# An antibody Fv against a helical site on a Lacticaseibacillus protein

A methionine marks one corner of this site, where nonpolar side chains lie among the charged residues of neighbouring helices. The target is a cytosolic protein from Lacticaseibacillus, and the binder is an antibody Fv. All structures and binding changes described here are computed predictions, not experimental observations.

Target: METYNDVLKLLKRYGTYVHLGKRLYDMELVAIELDRLHKTGLLENSDYARAKIILNHAHEEEVRNPLKLTTRRKDTDDR

Starting design: VH: QVQLVQSGAEVKKPGSSVKVSCKASGGNFSKSVFSWVRQAPGQGLEWMGGIYLIYRTANYAQKFQGRVTITADESTSTAYMELSSLRSEDTAVYYCARDEYNPFRDPDLDVWGQGTMVTVSS VL: QSVLTQPPSVSGAPGQRVTISCTGGNSNIGYFDSIHWYQQLPGAAPKLLIYGSNKRPSGVPDRFSGSQSGTSASLAITGLQADDEADYYCQSWDLVTLIGFFGGGTQLTVL

Predicted complex (target, then binder):
């Protein structure tokens, strides 16, 4: 498992199909589903770790706008 | 602003249990990731366990597995940590801390409660 | 054996730079630049100082900075002030088990 598309194939084997046409939105749904499968014990630890690594890397490449990368949840909260 | 208010100090006997509450205000409770962290007098911080409310799944440090239970009540916006079979070495300040779930990064412990002193003595 | 190792103490004079190291022993820990740093002033709850290895929450001065290379991280404090005298903890997660870990803590003394 080496690419984002391989992560999608992994999810398809667990009955999850993610394709809504917006790549960043699709990635968020993939990330949430990976976490769900891991937390419920349905996904092997090695598959989860590799899929998470691939997904986070692909997400960083997709979000290459530095202004978006500097928008932190903590900085939007009034403290 | 998210704020966390913990229950008051407790004095317990060895072999008993303690349940500490952590009431959250502000933020989206259902997306919370809570951690429980303790600090014995003069010692460092020790992560005990946490709960992802989006999945209702708890994770525990191996040292506390079998003695700690972490739960939450969405209707009261309150997280709980229960530690059983108390020993004198469990004397510590117990903190709750909260982050909002983000599937693309690990939690950080941004907001902390004031701490709850639990003293275990005969 | 997922241990975050910090020096027990560091010291510096006012105005100087100090660094605090944090070293993990497991490839699952600190992955994705996820080493976080906390400051604990005497008698206070810990406070998030650096997150995601190098990012500062609002209100943390830019004389505090973080860096990470692999499973090794460093907190740097420049322009050292008396009020920086505190305990500092690094913290991260095992990617697979989602168990959290703190370093042993570093006591910073300002001479």
């Amino acid at each position: 498992m080496e690419t984002y598309n391989d992560v999608l194939k992994l999810l398809k084997r667990y009955g999850t199909y993610v394709h809504l046409g917006k790549r960043l939105y699709d990635m968020e749904l993939v990330a949430i589903e990976l976490d769900r499968l891991h937390k419920t014990g349905l996904l092997e630890n090695s598959d989860y770790a590799r899929a998470k690594i691939i997904l986070n890397h692909a997400h960083e490449e997709e979000v290459r706008n530095p202004l978006k990368l500097t928008t932190r949840r903590k900085d939007t909260d009034d403290r | 602003q998210v704020q966390l208010v913990q229950s008051g100090a407790e004095v317990k006997k060895p072999g008993s249990s303690v349940k500490v509450s952590c009431k959250a205000s502000g933020g989206n409770f259902s997306k919370s990731v809570f951690s429980w962290v303790r600090q014995a007098p003069g010692q460092g911080l020790e992560w005990m366990g946490g709960i992802y409310l989006i999945y209702r799944t708890a994770n525990y440090a191996q040292k506390f597995q079998g003695r700690v239970t972490i739960t939450a009540d969405e209707s009261t916006s309150t997280a709980y940590m229960e530690l059983s079979s108390l020993r004198s070495e469990d004397t510590a300040v117990y903190y709750c801390a909260r982050d909002e779930y983000n599937p693309f990064r690990d939690p950080d412990l941004d907001v902390w409660g004031q701490g709850t002193m639990v003293t275990v003595s005969s | 054996q997922s241990v975050l190792t910090q020096p027990p103490s560091v010291s510096g004079a006012p105005g100087q730079r100090v660094t605090i190291s944090c070293t993990g022993g497991n490839s699952n820990i600190g992955y994705f630049d996820s080493i976080h740093w906390y400051q604990q002033l005497p008698g206070a709850a810990p406070k998030l100082l650096i997150y995601g290895s190098n990012k500062r929450p609002s209100g943390v001065p830019d004389r505090f900075s973080g860096s990470q290379s692999g499973t090794s991280a460093s907190l740097a404090i420049t322009g050292l002030q008396a009020d920086d005298e505190a305990d500092y903890y690094c913290q991260s997660w095992d990617l697979v088990t989602l168990i959290g870990f703190f370093g042993g803590g570093t006591q910073l003394t300002v001479l």

Numbering is sequential along each chain. Binder residues are marked heavy or light, and all others belong to the target. Each candidate is made from, and compared with, the best design so far, called the parent.

## Tyrosines and the heavy-chain loops

Binding-wise, the heavy Y55→H + light Y31→E candidate is predicted to be impaired. In the parent, heavy Y55 of CDR-H2 rests against D35 and K39, and light Y31 of CDR-L1 against I53. Both replacements offer less packing surface, which may matter, but the candidate's pose is too uncertain to show new contacts. The starting design remains the parent.

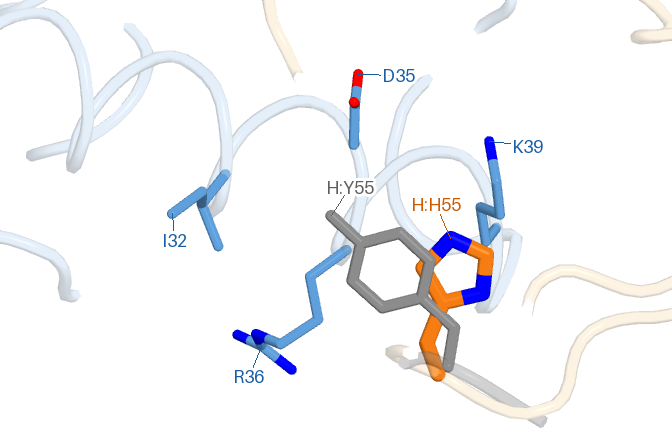
Heavy Y55→H, laid onto the parent's pose, with the old side chain gray, the new one orange and target I32, D35, R36 and K39 blue. Dashes in these pictures mark polar contacts in a single prediction; the text counts only contacts that most of the models share.

Candidate heavy F104→Y + light Y31→S is modelled as a compromised binder. Heavy F104, in CDR-H3, sits in a pocket formed by M27, E28, A31, L55 and H59. An added hydroxyl could be hard to bury there, and serine could leave I53 uncovered. Without a reliable pose, both explanations are conjecture.

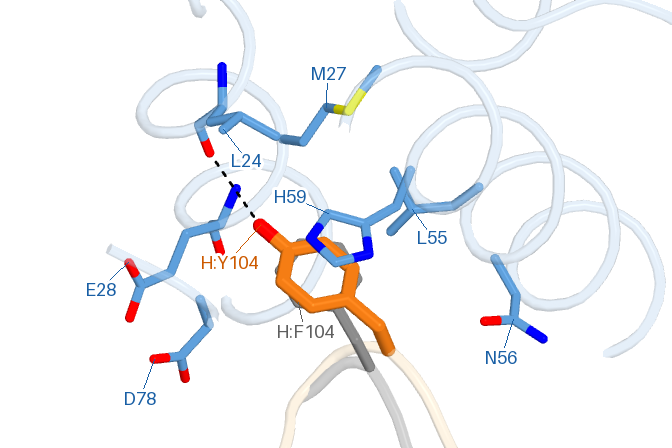
Heavy F104→Y among target M27, E28, L55, N56 and H59.

For the complex, heavy Y55→R + heavy R105→Y is expected to reduce affinity. The first edit puts a positive charge where a ring lay against D35 and K39, which might suit the aspartate but repel the lysine. Heavy R105 has no steady contact to lose. Neither new side chain can be placed with confidence, and neither is kept.

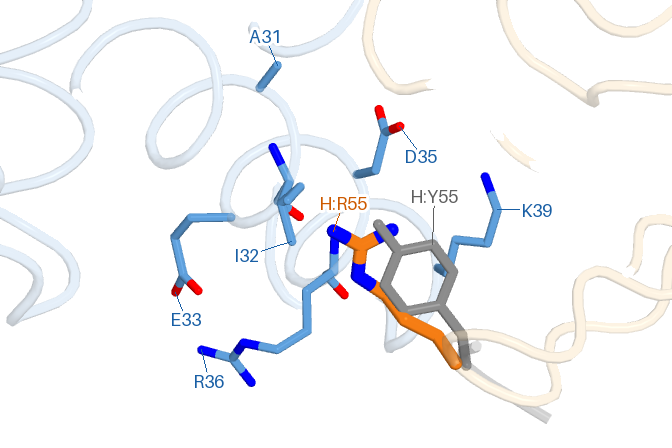
Heavy Y55→R, laid onto the parent's pose, near target D35, R36 and K39.

## CDR-H3 and CDR-L3 around K52

The heavy P103→I + light L95→I candidate shows greatly improved predicted binding. Heavy I103 keeps the proline's contacts, lying against A31 and I32 with a backbone hydrogen bond to K52. Light I95, in CDR-L3, reaches K52 as well as A49.

The pose also shifts. Light K55 of CDR-L2 now meets E60 in a salt bridge, although light D33 comes near that same negative charge. Heavy Y55 and heavy Y101 give up their packing and hydrogen bond, respectively, with D35, and light V96 loses its backbone hydrogen bond to H38. The branched isoleucines may seat the loops better against the helices, but their contributions cannot be separated here. This candidate becomes the parent.

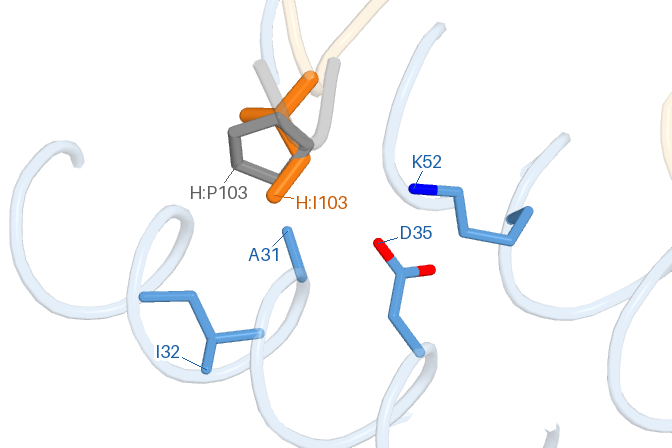
Heavy P103→I beside target A31, I32, D35 and K52.

## Charges at the rim

Binding-wise, heavy R56→D + light L98→E is a predicted improvement. Neither position holds a steady target contact before or after. Elsewhere, light V96 regains its backbone hydrogen bond to H38, while light K55 loses its packing against E60 but keeps the salt bridge. Added negative charge might suit the region around K39, though direct contacts do not explain the gain. Both edits are carried forward.

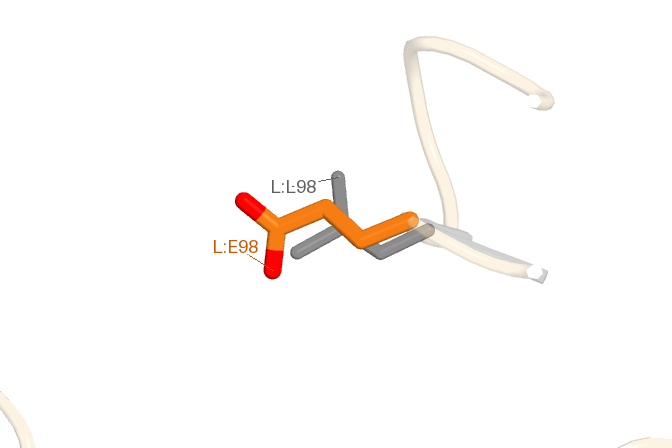
Light L98→E, with no target residue close enough to be drawn.

Candidate heavy R105→I + heavy D108→N behaves as an improved binder in the prediction. Heavy R105 only grazes N56, heavy D108 has no steady partner, and neither replacement finds one. As the pose shifts, light Y31 moves from I53 onto N45, S46 and A49, and light D33 is no longer close to E60. Removing these CDR-H3 charges may therefore help indirectly, through a seating with less repulsion. This candidate is the new parent.

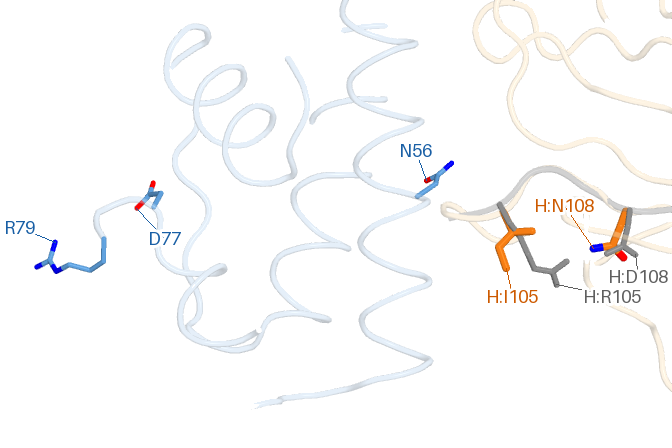
Heavy R105→I + heavy D108→N, with target N56, D77 and R79.

## The A31 and I32 patch

For the complex, heavy I103→P + light I99→L is computed to lower affinity. The restored proline keeps the backbone hydrogen bond to K52 but, in this setting, no longer lies against A31 and I32. Light position 99 has no steady contact with either side chain, and light V96 loses its packing against H38. The uncovered nonpolar patch is the likeliest cost, and the parent stands.

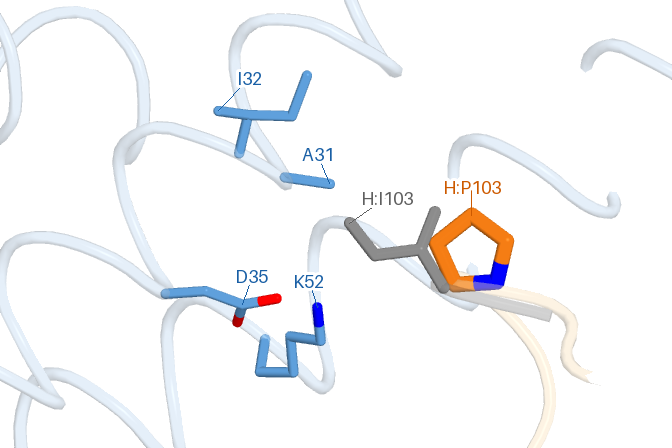
Heavy I103→P facing target A31, I32, D35 and K52.

The heavy Y55→R + heavy I103→P candidate shows sharply reduced predicted binding. Proline again gives up A31 and I32, and light V96 again loses packing against H38. In addition, heavy R55 sets a positive charge beside K39, where tyrosine had offered a neutral surface. That repulsion plausibly explains why the loss is larger than in the previous candidate.

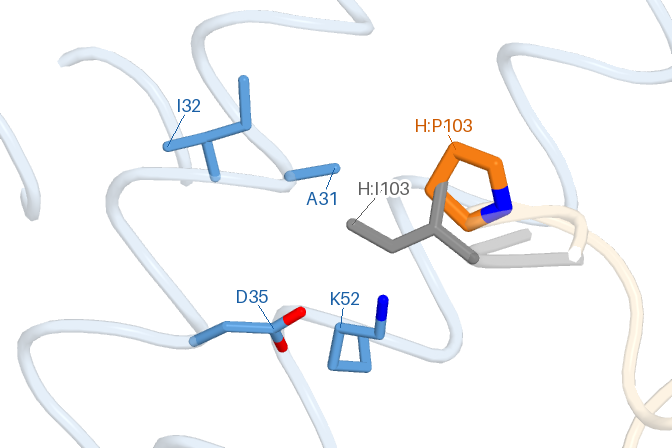
Heavy I103→P, with target A31, I32, D35 and K52 alongside.

## The M27 pocket and nearby E60

Binding-wise, the heavy F104→L + light K55→R candidate is predicted to be severely impaired. Leucine touches the same pocket residues as phenylalanine, but the parent's backbone hydrogen bond from this position to N56 is gone. Light R55 keeps the E60 salt bridge while approaching the like-charged R64. Light Y31 slips back to I53, and new contacts of light F32 with I53 and heavy I105 with H59 do not compensate. A looser pocket fit and charge repulsion may both contribute.

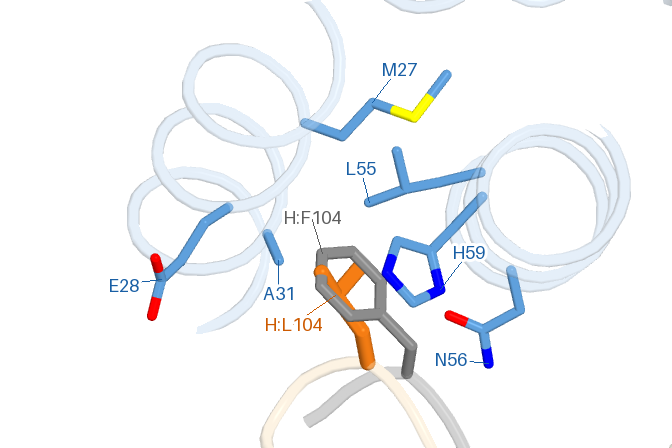
Heavy F104→L among target M27, E28, A31, L55, N56 and H59.

Candidate heavy F104→L + light K55→T is modelled as a much weaker binder. Leucine again occupies the pocket without the N56 hydrogen bond, and the short, neutral threonine merely brushes E60 where lysine formed a salt bridge. The pose shifts, with light Y31 leaving N45, S46 and A49 for I53. Since the loss is large with or without the salt bridge, suspicion falls on the shared leucine.

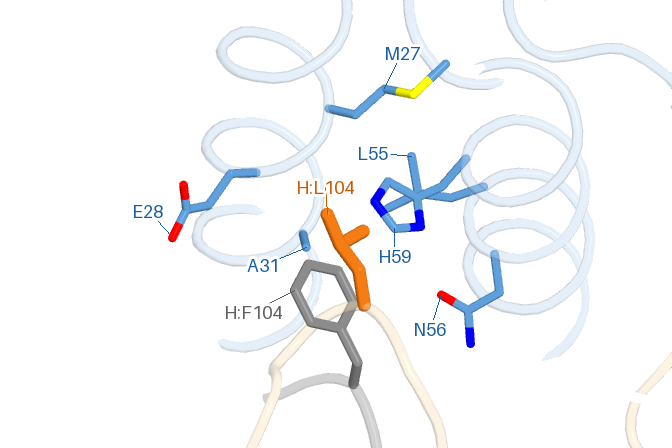
Heavy F104→L, with target M27, A31, L55, N56 and H59 around it.

For the complex, heavy Y55→G + heavy Y101→R is expected to cut affinity steeply. Glycine removes the ring that lay against K39. Heavy Y101 only skims D35, whereas the arginine forms a salt bridge with E60 in a shifted pose. Heavy K31 also pairs with E28, and heavy I105 meets K52 and N56, but heavy I103 loses A31, I32 and its hydrogen bond to K52. The new ion pairs, which must compete with water, apparently cannot repay these losses.

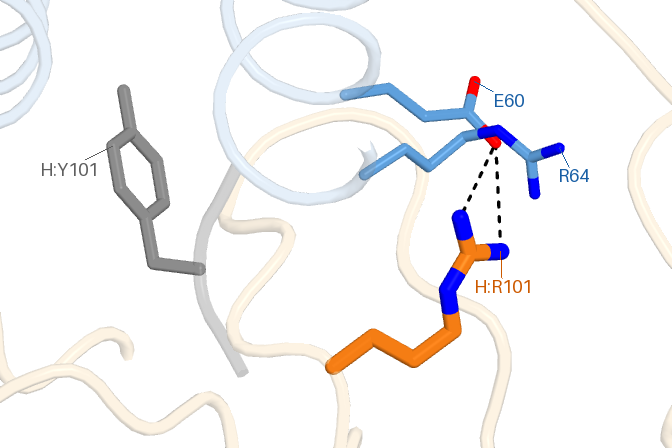
Heavy Y101→R near target E60 and R64, with the parent laid onto the new pose.

The heavy F104→M + light K55→H candidate shows far weaker computed binding. Methionine reaches the same pocket residues but, like leucine, lacks the backbone hydrogen bond to N56. Histidine turns the E60 salt bridge into a hydrogen bond, and light V96 loses packing against H38. A flexible chain may replace a flat, rigid ring poorly, and a mostly neutral histidine probably attracts E60 less.

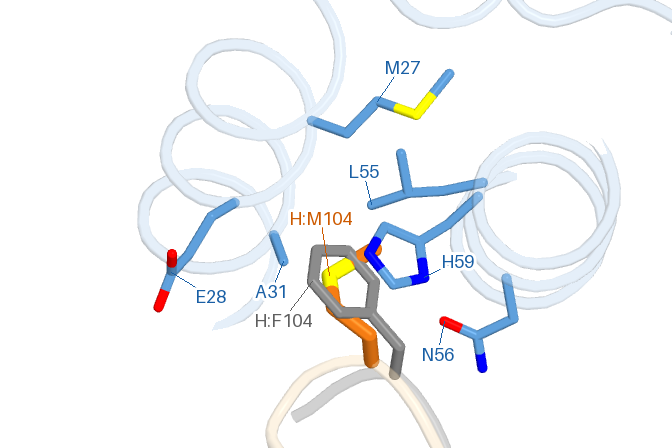
Heavy F104→M among target M27, E28, A31, L55, N56 and H59.

Binding-wise, the heavy Y55→G + heavy F104→L candidate is predicted to be greatly impaired. It removes the aromatic rings beside K39 and inside the M27 pocket, and no dependable pose emerges. Light K55 is unedited here, which suggests that at least one of these rings matters in its own right.

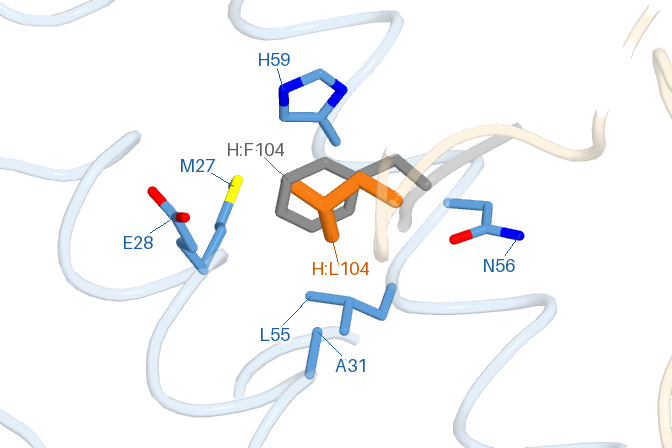
Heavy F104→L shown with target M27, E28, L55, N56 and H59.

## CDR-L1 along N45, S46 and A49

Candidate light Y31→N + light K55→H behaves as a compromised binder in the prediction. Tyrosine spans N45, S46 and A49, whereas the smaller asparagine holds no steady contact. Histidine again offers E60 a hydrogen bond in place of the salt bridge. Light F32 gains I53, but light I95 loses it, and light D33 no longer packs against I53 or H57. Thinner coverage of this helix and weaker charge pairing could each contribute.

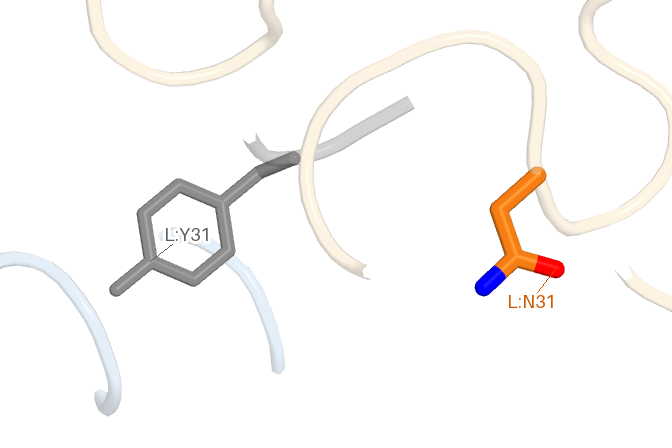
Light Y31→N, with the parent laid onto the new pose and no target residue near enough to draw.

For the complex, heavy F104→L + light Y31→W is predicted to reduce affinity greatly. Leucine once more keeps the pocket contacts and forfeits the N56 hydrogen bond. Tryptophan covers S46 and A49 but not N45, and light V96 loses packing against H38. The larger light-chain ring does not appear to offset the leucine, though its own effect is unknown. The parent is retained.

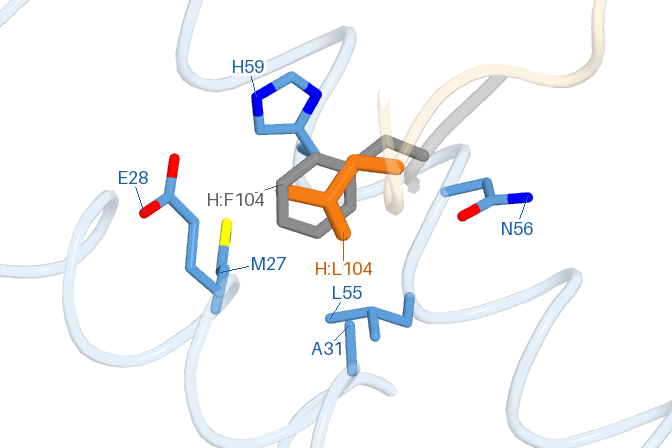
Heavy F104→L beside target M27, E28, A31, L55, N56 and H59.

## The interface as a whole

The best design carries heavy R56→D + heavy P103→I + heavy R105→I + heavy D108→N + light L95→I + light L98→E. It is predicted to bind far better than the starting design, and its interface is modelled with confidence.

Final design: VH: QVQLVQSGAEVKKPGSSVKVSCKASGGNFSKSVFSWVRQAPGQGLEWMGGIYLIYDTANYAQKFQGRVTITADESTSTAYMELSSLRSEDTAVYYCARDEYNIFIDPNLDVWGQGTMVTVSS VL: QSVLTQPPSVSGAPGQRVTISCTGGNSNIGYFDSIHWYQQLPGAAPKLLIYGSNKRPSGVPDRFSGSQSGTSASLAITGLQADDEADYYCQSWDIVTEIGFFGGGTQLTVL

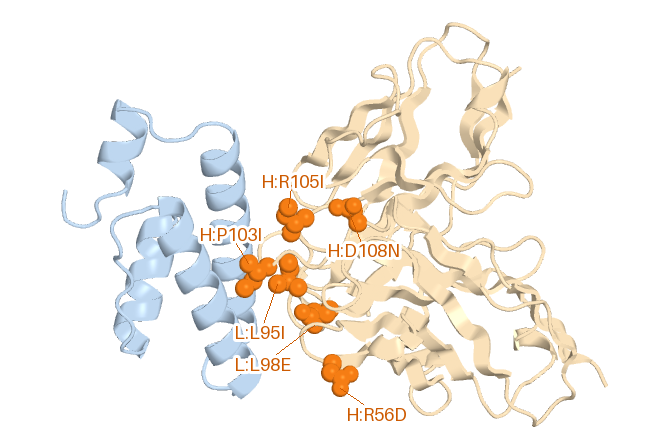
The final complex, with the target pale blue, the binder pale orange and side chains that differ from the start as orange spheres.

The predictions favor a nonpolar CDR-H3 tip. Phenylalanine at heavy 104 fills the M27 pocket, isoleucine at heavy 103 covers A31 and I32, and their backbones hydrogen-bond to N56 and K52, respectively. Around this core they favor tyrosine at heavy 55 against K39, tyrosine at light 31 across N45, S46 and A49, isoleucine at light 95 against A49, K52 and I53, and lysine at light 55 opposite E60. Light D33 and the backbone of light V96 add hydrogen bonds to H57 and H38, and neutral or acidic residues suit the edited rim positions.

They disfavor leucine, methionine or tyrosine in the pocket, proline at heavy 103, smaller replacements for the two tyrosines, positive charge close to K39 or R64, and salt bridges gained at the expense of core packing. Because the edits come in pairs, each single-position preference remains an inference.